# Shaping a nanobody against Ac29

The target is Ac29, from Alphabaculovirus: MPALYKIYQKKEGERRRKLINQSQNDDLRRQLNEIMQIKKTLSIKIEHWERIKQITKDPREISEIERKLQCMRMEFLNFSTNKF

The starting nanobody, numbered sequentially rather than by an antibody scheme, is: AVQLQASGGGFVQPGGSLRLSCAASGFTSGISKMGWFRQAPGKEREFVSAIFWITGLSYYADSVKGRFTISRDNSKNTVYLQMNSLRAEDTATYYCAAKVNIVTSSGYIVEETYWGQGTQVTVSS

In silico complex, binder last:
Amino acid sequence: MPALYKIYQKKEGERRRKLINQSQNDDLRRQLNEIMQIKKTLSIKIEHWERIKQITKDPREISEIERKLQCMRMEFLNFSTNKF
Amino acid sequence: AVQLQASGGGFVQPGGSLRLSCAASGFTSGISKMGWFRQAPGKEREFVSAIFWITGLSYYADSVKGRFTISRDNSKNTVYLQMNSLRAEDTATYYCAAKVNIVTSSGYIVEETYWGQGTQVTVSS
Repeated sequence: MPALYKIYQKKEGERRRKLINQSQNDDLRRQLNEIMQIKKTLSIKIEHWERIKQITKDPREISEIERKLQCMRMEFLNFSTNKF
Repeated sequence: AVQLQASGGGFVQPGGSLRLSCAASGFTSGISKMGWFRQAPGKEREFVSAIFWITGLSYYADSVKGRFTISRDNSKNTVYLQMNSLRAEDTATYYCAAKVNIVTSSGYIVEETYWGQGTQVTVSS
């Protein structure tokens, strides 16, 4: 009786730990996918502004575009699972 | 110094709508991002939504997707949160936040986060 009950308790505990780990993995995968989608969109917008800079002639406009690019590159590098 | 002034909170019935505003002032450098957080009594402050300032790209916590919309007006340095289909669990103090890039006297850039005063949103019948 006690040995069988201990076996049942051990197996039930292992099932619970497996379910918790699986749920945490699913949440992490979802968070990582969302970050990757946002970074992908940021990278497309950065490339767009880099091309605009290449065709811009006015030095003042070039400087403003470079300021925007610097901000966007920092946002790309620093964005993480913290969400903000 | 950067100052954030949030407004638009109030009492509303379930299913109702509210619009929050947050005006930013006192810039010495550029805003990179603005966002909203909320905190209910006895709970940790949680992320609601943010918008990248230059691109206008926005993103949301899962609990508010499809119901809340963040937007910005660059000419007024103001961010908005349109809250639709409000539920009792949306009851919280809502805080505006901004990330700002600061150029130091040494010439390098640091990122600072500024917080506004909260505005109360209460959803109850």

Every structure and outcome here is a computed prediction, and none comes from an experiment.

## CDR2 against the target's helices

The first candidate swaps the binder's T to S at position 55 and L to I at 57. T55 rests on target K45 and M72, and L57 on target T41 and L42. Is predicted binding better or worse than at the start?

Better, and this becomes the working design. S55 keeps M72, hydrogen-bonds to target E75, and bonds through its backbone to K45 and E75. I57 adds K45 to its packing, while binder I54 loses M72. The new hydrogen bonds may explain the gain, but neither swap is tested alone.

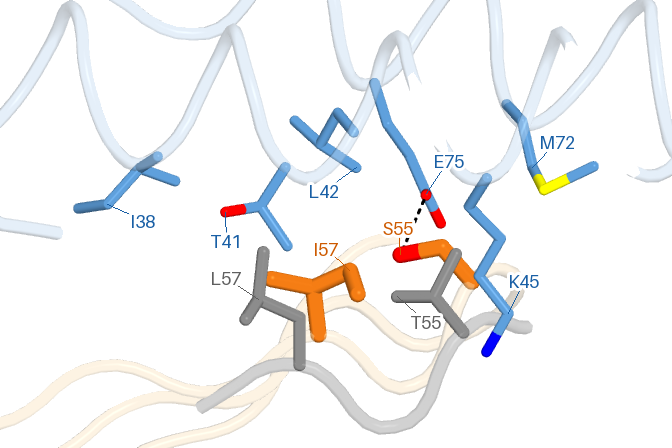
T to S at 55 and L to I at 57 near target L42, K45 and E75, with old side chains gray, new ones orange and target residues blue. In every panel, a dashed line is a polar contact in that particular model; the description keeps to bonds found in a majority of the models.

Binder I54 now touches target C71, and its backbone bonds to target E75. Is I to T at position 54 predicted to give the better binder?

Yes, and the swap is carried forward. T54 keeps both contacts, reaches target K68 and M72, and adds a side-chain hydrogen bond to E75. A smaller, more polar residue probably fits this partly charged surface better.

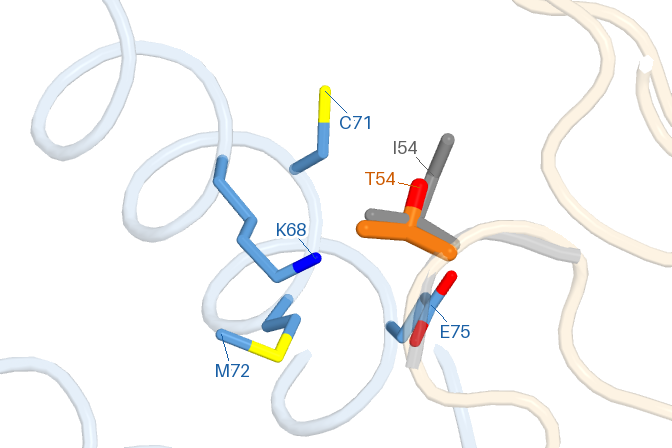
I to T at 54 beside target K68, C71, M72 and E75.

Binder S32 grazes target E75, F52 lies against target I38, L42, E75 and F79, and T54 holds the contacts just described. Binder Y59 touches target I38, F79 and K83, bonding to the K83 backbone. Are S to Y at position 32, F to M at 52, T to I at 54 and Y to F at 59 expected to increase affinity?

No, a large decrease is expected, and no reliable binding arrangement emerges. Undoing the gain at 54, removing the ring at 52 and losing the hydroxyl at 59 could all contribute.

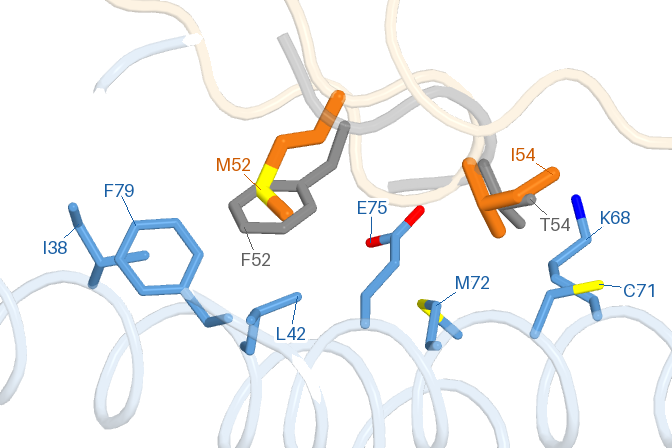
T to I at 54 and F to M at 52 near target I38, L42, M72 and E75.

## CDR1, CDR3 and the target's C-terminal end

The next candidate swaps S to G at position 32, Y to N at 59, K to G at 99 and E to D at 111. On the target, S32 brushes E75, Y59 covers I38, F79 and K83, K99 leans on F84, and E111 skims N78. Does this tend to improve or spoil binding?

It is predicted to spoil it badly. N59 and G99 hardly reach their partners, G32 and D111 stay marginal, and binder F52 loses target I38 and L42. The lost packing probably outweighs new contacts from binder N101 and I109 to target N78 and M74.

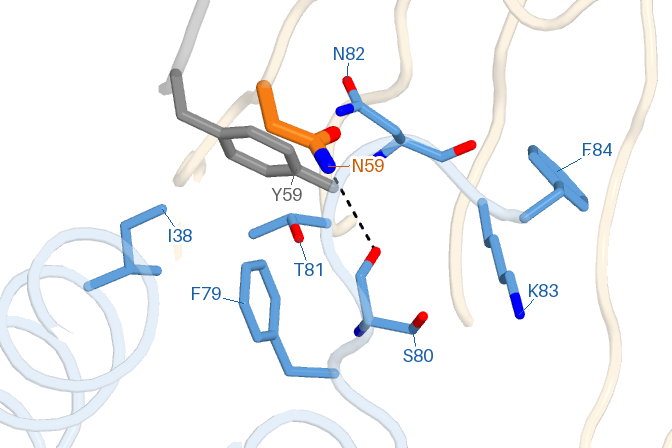
Y to N at 59 beside target I38, F79, K83 and F84.

Binder S32 and E111 only graze target E75 and N78 respectively, while binder S58 and I109 make no lasting contact. Do S to D at position 32, S to A at 58, I to T at 109 and E to Q at 111 sacrifice binding strength?

No, predicted strength improves, and all four join the working design. T109 settles on target M74 and Q111 on N78, which also gains a hydrogen bond from binder N101. Closer CDR3 contact is a plausible cause, though no swap is isolated. D32 puts a negative charge near the negative E75, so it may simply be tolerated.

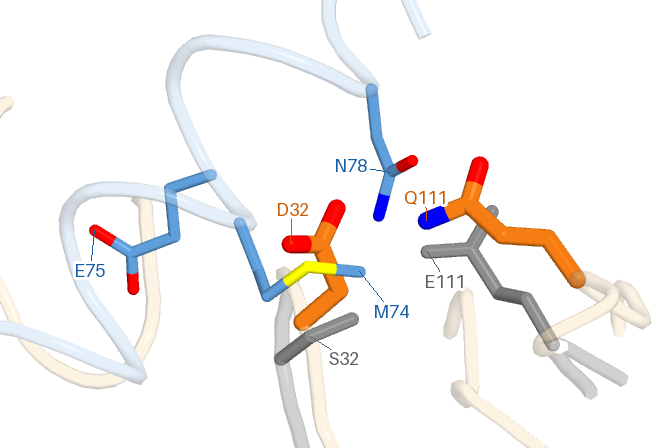
S to D at 32 and E to Q at 111 near target M74, E75 and N78.

Binder T54 sits against target K68, C71 and M72, and binder A97 against target F84. Would T to Y at position 54 with A to I at 97 improve, impair or maintain binding?

The prediction is severe impairment. Y54 touches C71 and target E75 and keeps its backbone bond, but loses K68 and M72. I97 still meets F84. Either side chain may be too bulky for its site.

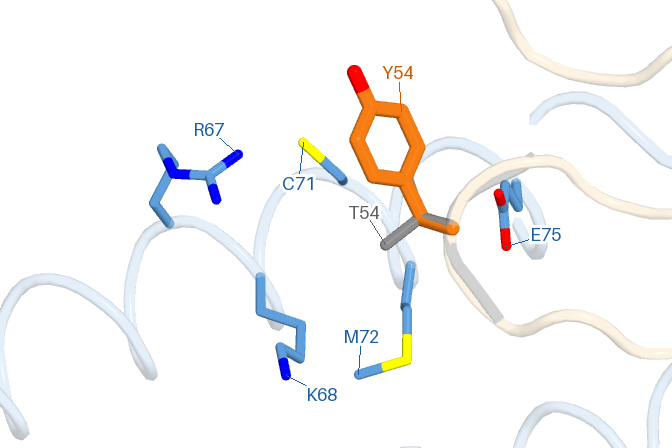
T to Y at 54 beside target K68, C71, M72 and E75.

## The CDR2 turn near target K45 and E75

Binder S55 touches target M72 and hydrogen-bonds with target K45 and E75. Should someone ordering S to K at position 55 expect better or worse binding than the working design offers?

Far worse, with no dependable placement on the target. Lysine might seem a good partner for E75, but it is probably too long for this spot and brings positive charge near K45.

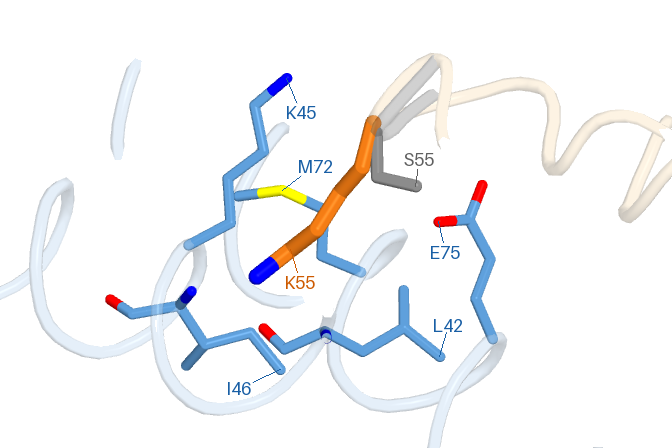
S to K at 55, overlaid on the working design's pose, near target K45, M72 and E75.

Now take D to K at position 32, F to L at 52, S to D at 55 and N to Q at 101. D32 lies near target E75, F52 covers target I38, L42, E75 and F79, S55 links target K45 and E75, and N101 bonds to target N78. Is this predicted to be the better binder?

No, it is predicted to be far worse, and its contacts cannot be assigned. Aspartate at 55 may repel E75, and leucine may fill the ring's space poorly.

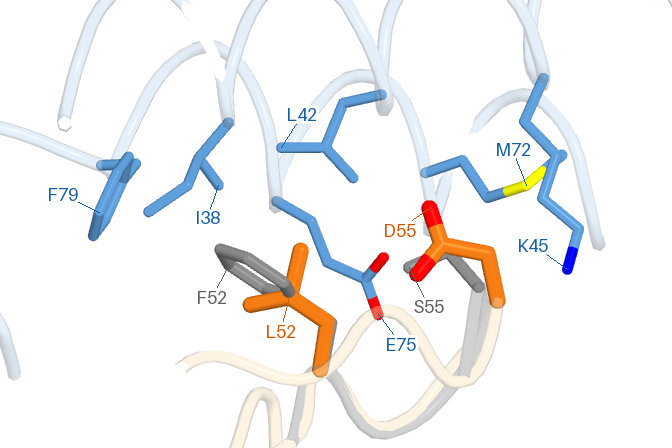
S to D at 55 and F to L at 52, overlaid on the working design's pose, near target L42, K45 and E75.

Binder K33 rests on target F84, which binder G35 just reaches. S55 bonds to target K45 and E75, and N101 to target N78. Is affinity expected to rise with K to G at position 33, G to L at 35, S to K at 55 and N to D at 101?

No, a steep fall is expected. The binder docks differently, with K55 and D101 forming salt bridges to target E50 and K39, L35 meeting F84, and G33 grazing target L77. These charge pairs apparently cannot replace the original interface.

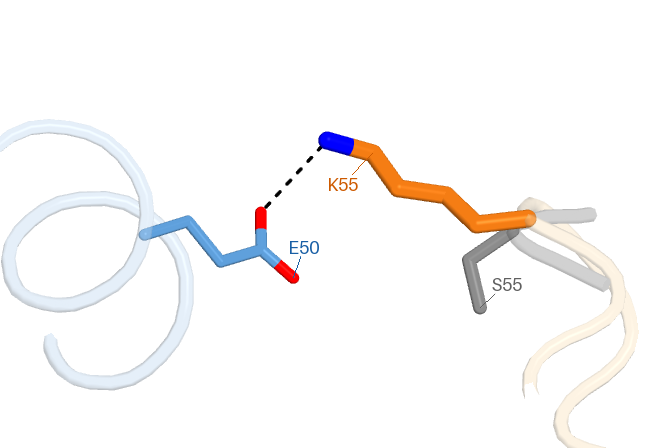
S to K at 55 near target E50, with the earlier binder overlaid on the candidate's pose.

Another candidate combines F to V at position 52, S to R at 55, A to S at 97 and T to V at 113. F52 covers the patch around target L42, S55 links target K45 and E75, and A97 contacts target F84, which T113 only brushes. Does the combination tend to help or spoil binding?

It spoils modelled binding severely, leaving no trustworthy pose. Valine may underfill 52 while arginine crowds 55, though the four effects cannot be separated.

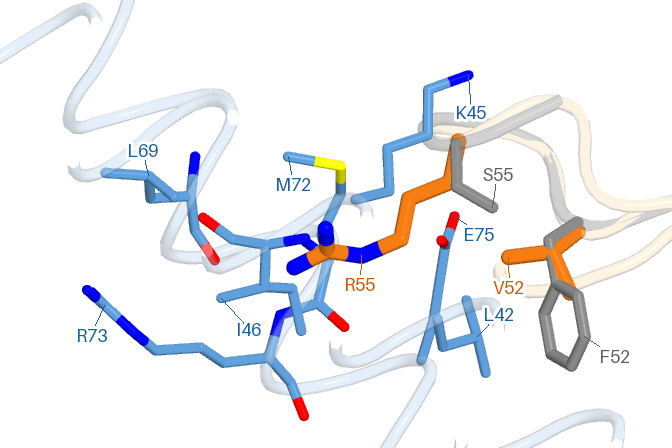
S to R at 55 and F to V at 52, overlaid on the working design's pose, near target L42, K45 and E75.

Consider S to I at position 55 alone, again replacing the serine that contacts target K45, M72 and E75. Does this uncharged swap sacrifice binding strength?

Yes, predicted strength drops sharply. I55 lies against target L42 and K45, but the serine's hydrogen bonds disappear, as does the backbone bond from binder W53 to E75. Binder T54 gains a bond to E75 without making up the loss. The site seems to need a very small polar residue.

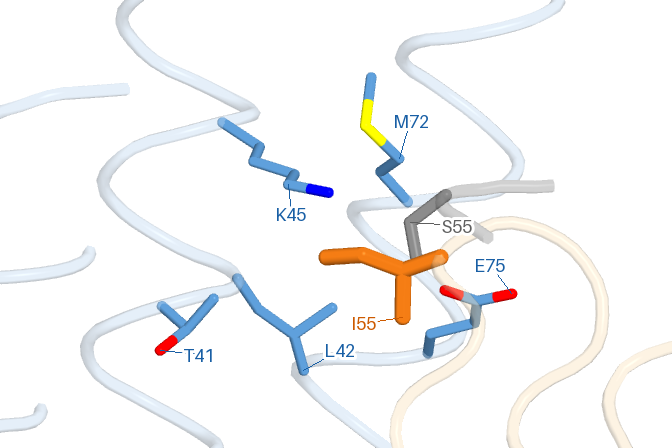
S to I at 55 beside target L42, K45, M72 and E75.

Binder A50 and K99 both touch target F84, while F52 and S55 share target E75 among their partners. Would A to E at position 50, F to Y at 52, S to T at 55 and K to R at 99 improve, impair or maintain binding?

They are predicted to impair it greatly, and no convincing complex forms. Three swaps look conservative, yet all four add bulk, and glutamate at 50 may put charge against the nonpolar F84 ring.

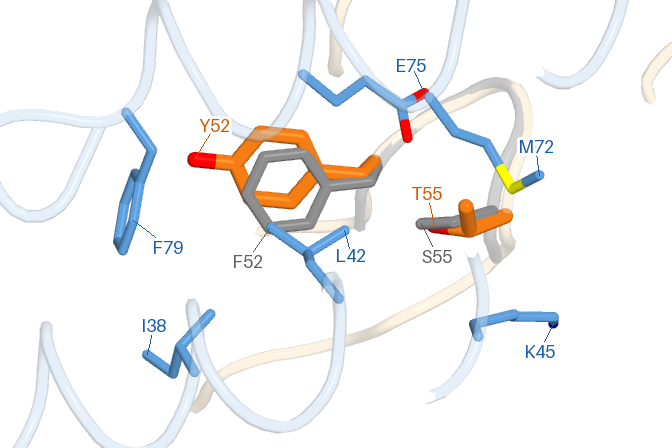
F to Y at 52 and S to T at 55, overlaid on the working design's pose, near target L42, E75 and F79.

## Around target I38, L42, F79 and F84

Binder Y59 lies against target I38, F79 and K83 and bonds to the K83 backbone. Is a variant with Y to W at position 59 expected to bind better or worse?

Neither; it is predicted to be about the same, so the working design keeps tyrosine. W59 makes the same contacts, although binder F52 loses I38. Both residues offer an aromatic surface and a hydrogen-bond donor, which probably explains the tolerance.

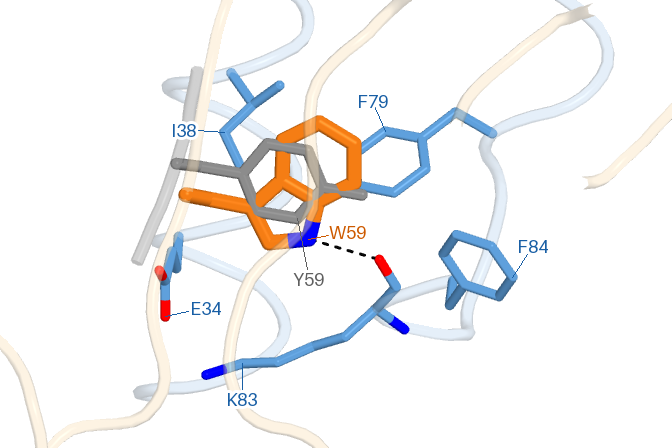
Y to W at 59 beside target I38, F79 and K83.

Binder G35 skims target F84, F52 and Y59 share target I38 and F79, and the W53 backbone bonds to target E75. Do G to R at position 35, F to R at 52, W to M at 53 and Y to L at 59 make a better predicted binder?

No, a far worse one, without a credible pose. Removing both rings from a hydrophobic patch and introducing charge there is a likely cause, though arginine at 35 could also interfere.

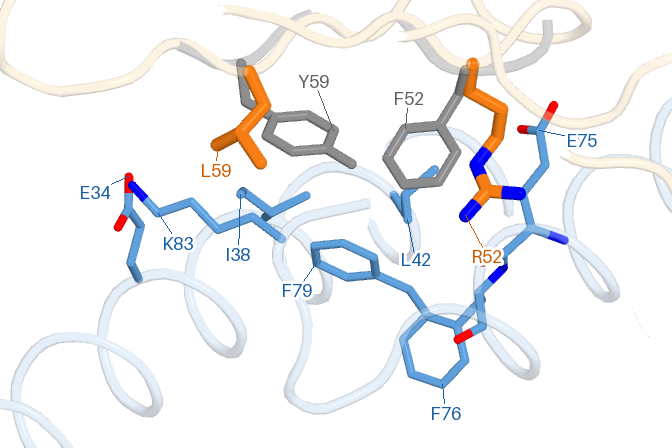
Y to L at 59 and F to R at 52, overlaid on the working design's pose, near target I38, L42, F79 and K83.

The next candidate restores four starting residues: T to I at position 54, I to L at 57, A to S at 58 and Q to E at 111. T54 touches target K68, C71 and M72, I57 target T41, L42 and K45, and Q111 target N78; A58 has no regular partner. Is an increase in affinity expected?

No, a large decrease is. I54 loses K68, L57 trades K45 for target I38, E111 hardly reaches N78, and binder S55 loses its backbone bond to K45. Several small losses probably add up.

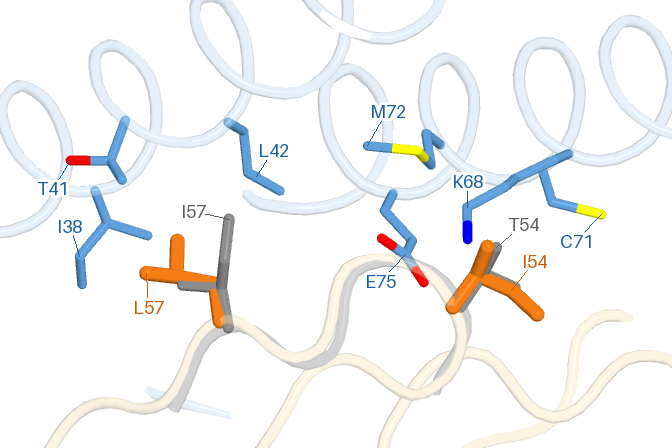
T to I at 54 and I to L at 57 near target T41, L42, K68 and M72.

Binder W53 bonds to target E75 through its backbone. Does W to E at position 53 tend to improve or spoil binding?

In the prediction it seems to do neither, and W53 stays. E53 keeps the bond, binder Y60 gains a backbone bond to target K83, and F52 loses target I38. A contact made by the backbone presumably depends little on the side chain.

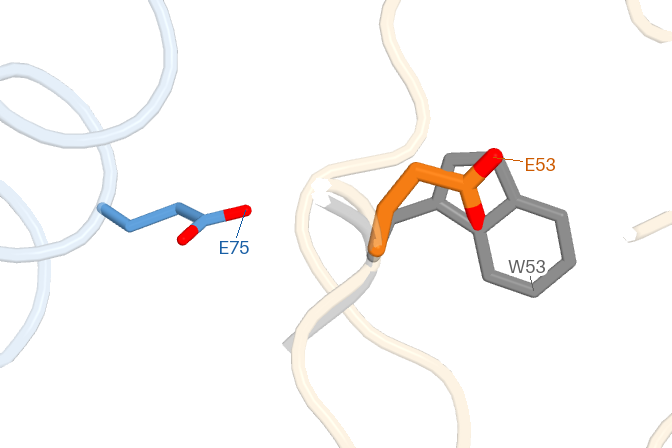
W to E at 53 beside target E75.

Binder F52 spreads across target I38, L42, E75 and F79. Does F to V at position 52 alone sacrifice binding strength?

Yes, the predicted loss is large, and the binder finds no well-defined position. Being hydrophobic is apparently not enough, since valine is probably too short to span the patch.

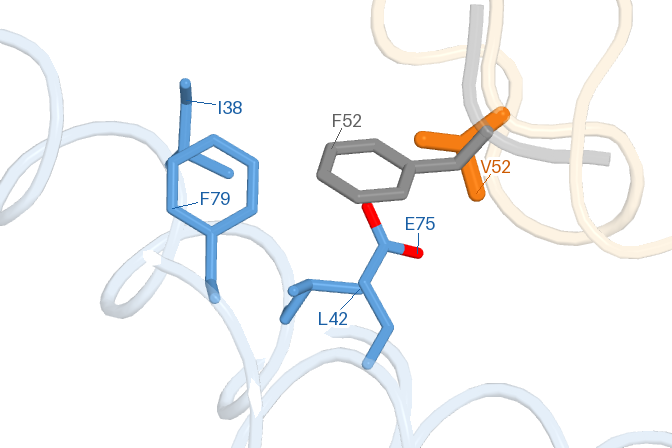
F to V at 52 among target I38, L42, E75 and F79.

Binder I57 nestles against target T41, L42 and K45. Would I to F at position 57 improve, impair or maintain binding?

Computed binding is strongly impaired. F57 keeps those partners and adds target I38, and binder T54 gains a bond to target E75, but S55 loses its backbone bond to K45. The ring may displace the neighbouring turn, costing more than the extra contacts return.

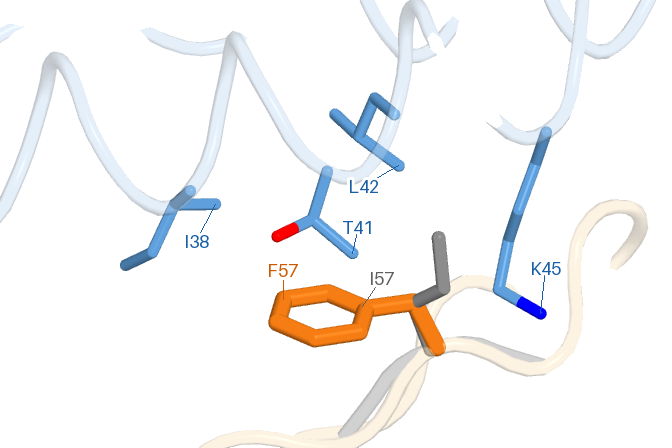
I to F at 57 beside target I38, T41, L42 and K45.

Binder K33 lies against F84, the target's last residue. Is K to L at position 33 expected to bind better or worse than the working design?

Far worse, with no reliable pose to inspect. The packing contact alone does not explain this; lysine's reach, or its charge near the target's terminal carboxylate, may matter.

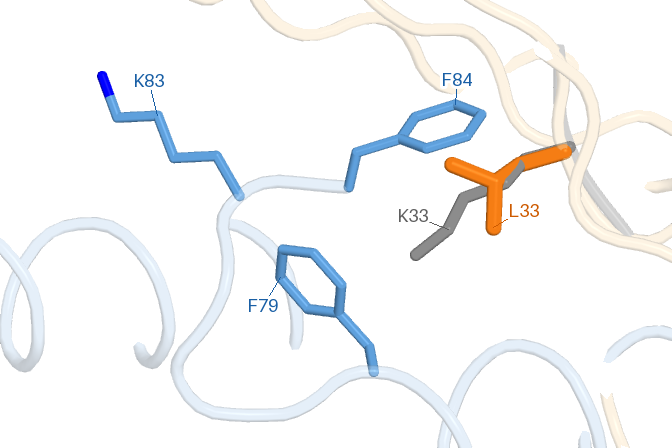
K to L at 33, overlaid on the working design's pose, near target F79, K83 and F84.

## The whole interface

The best design is the fifth candidate, predicted to bind far better than the start. It carries D32, T54, S55, I57, A58, T109 and Q111: AVQLQASGGGFVQPGGSLRLSCAASGFTSGIDKMGWFRQAPGKEREFVSAIFWTSGIAYYADSVKGRFTISRDNSKNTVYLQMNSLRAEDTATYYCAAKVNIVTSSGYTVQETYWGQGTQVTVSS

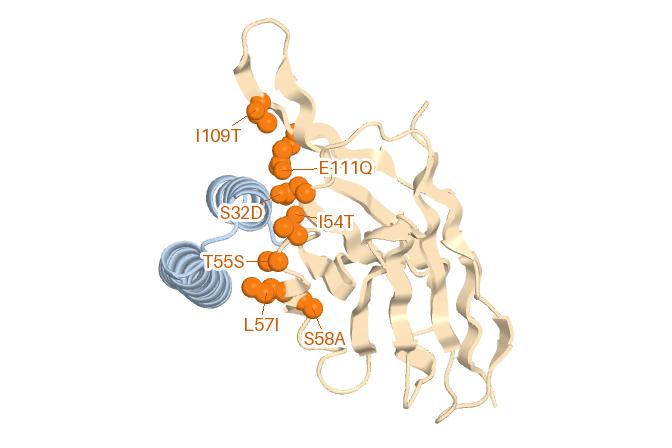
The final complex, with the target pale blue, the binder pale orange and side chains that differ from the start as orange spheres.

The predictions favor an interface carried by CDR2. Binder position 52 prefers phenylalanine across target I38, L42 and F79, and 59 accepts tyrosine or tryptophan, aromatics able to bond to the target's K83 backbone. Near target M72 and E75, small hydroxyl-bearing residues do best: threonine at 54 and serine at 55. Isoleucine suits 57, while 53 contributes through its backbone and tolerates glutamate.

Around this core, the predictions favor keeping binder K33, A50, A97 and K99 against target F84, although only K33 is tested alone. Neutral polar residues at 101, 109 and 111 appear to suit target M74 and N78, on evidence from combined swaps. The changes to avoid are shrinking 52, adding bulk or charge at 55, enlarging 54, and placing phenylalanine at 57 or leucine at 33.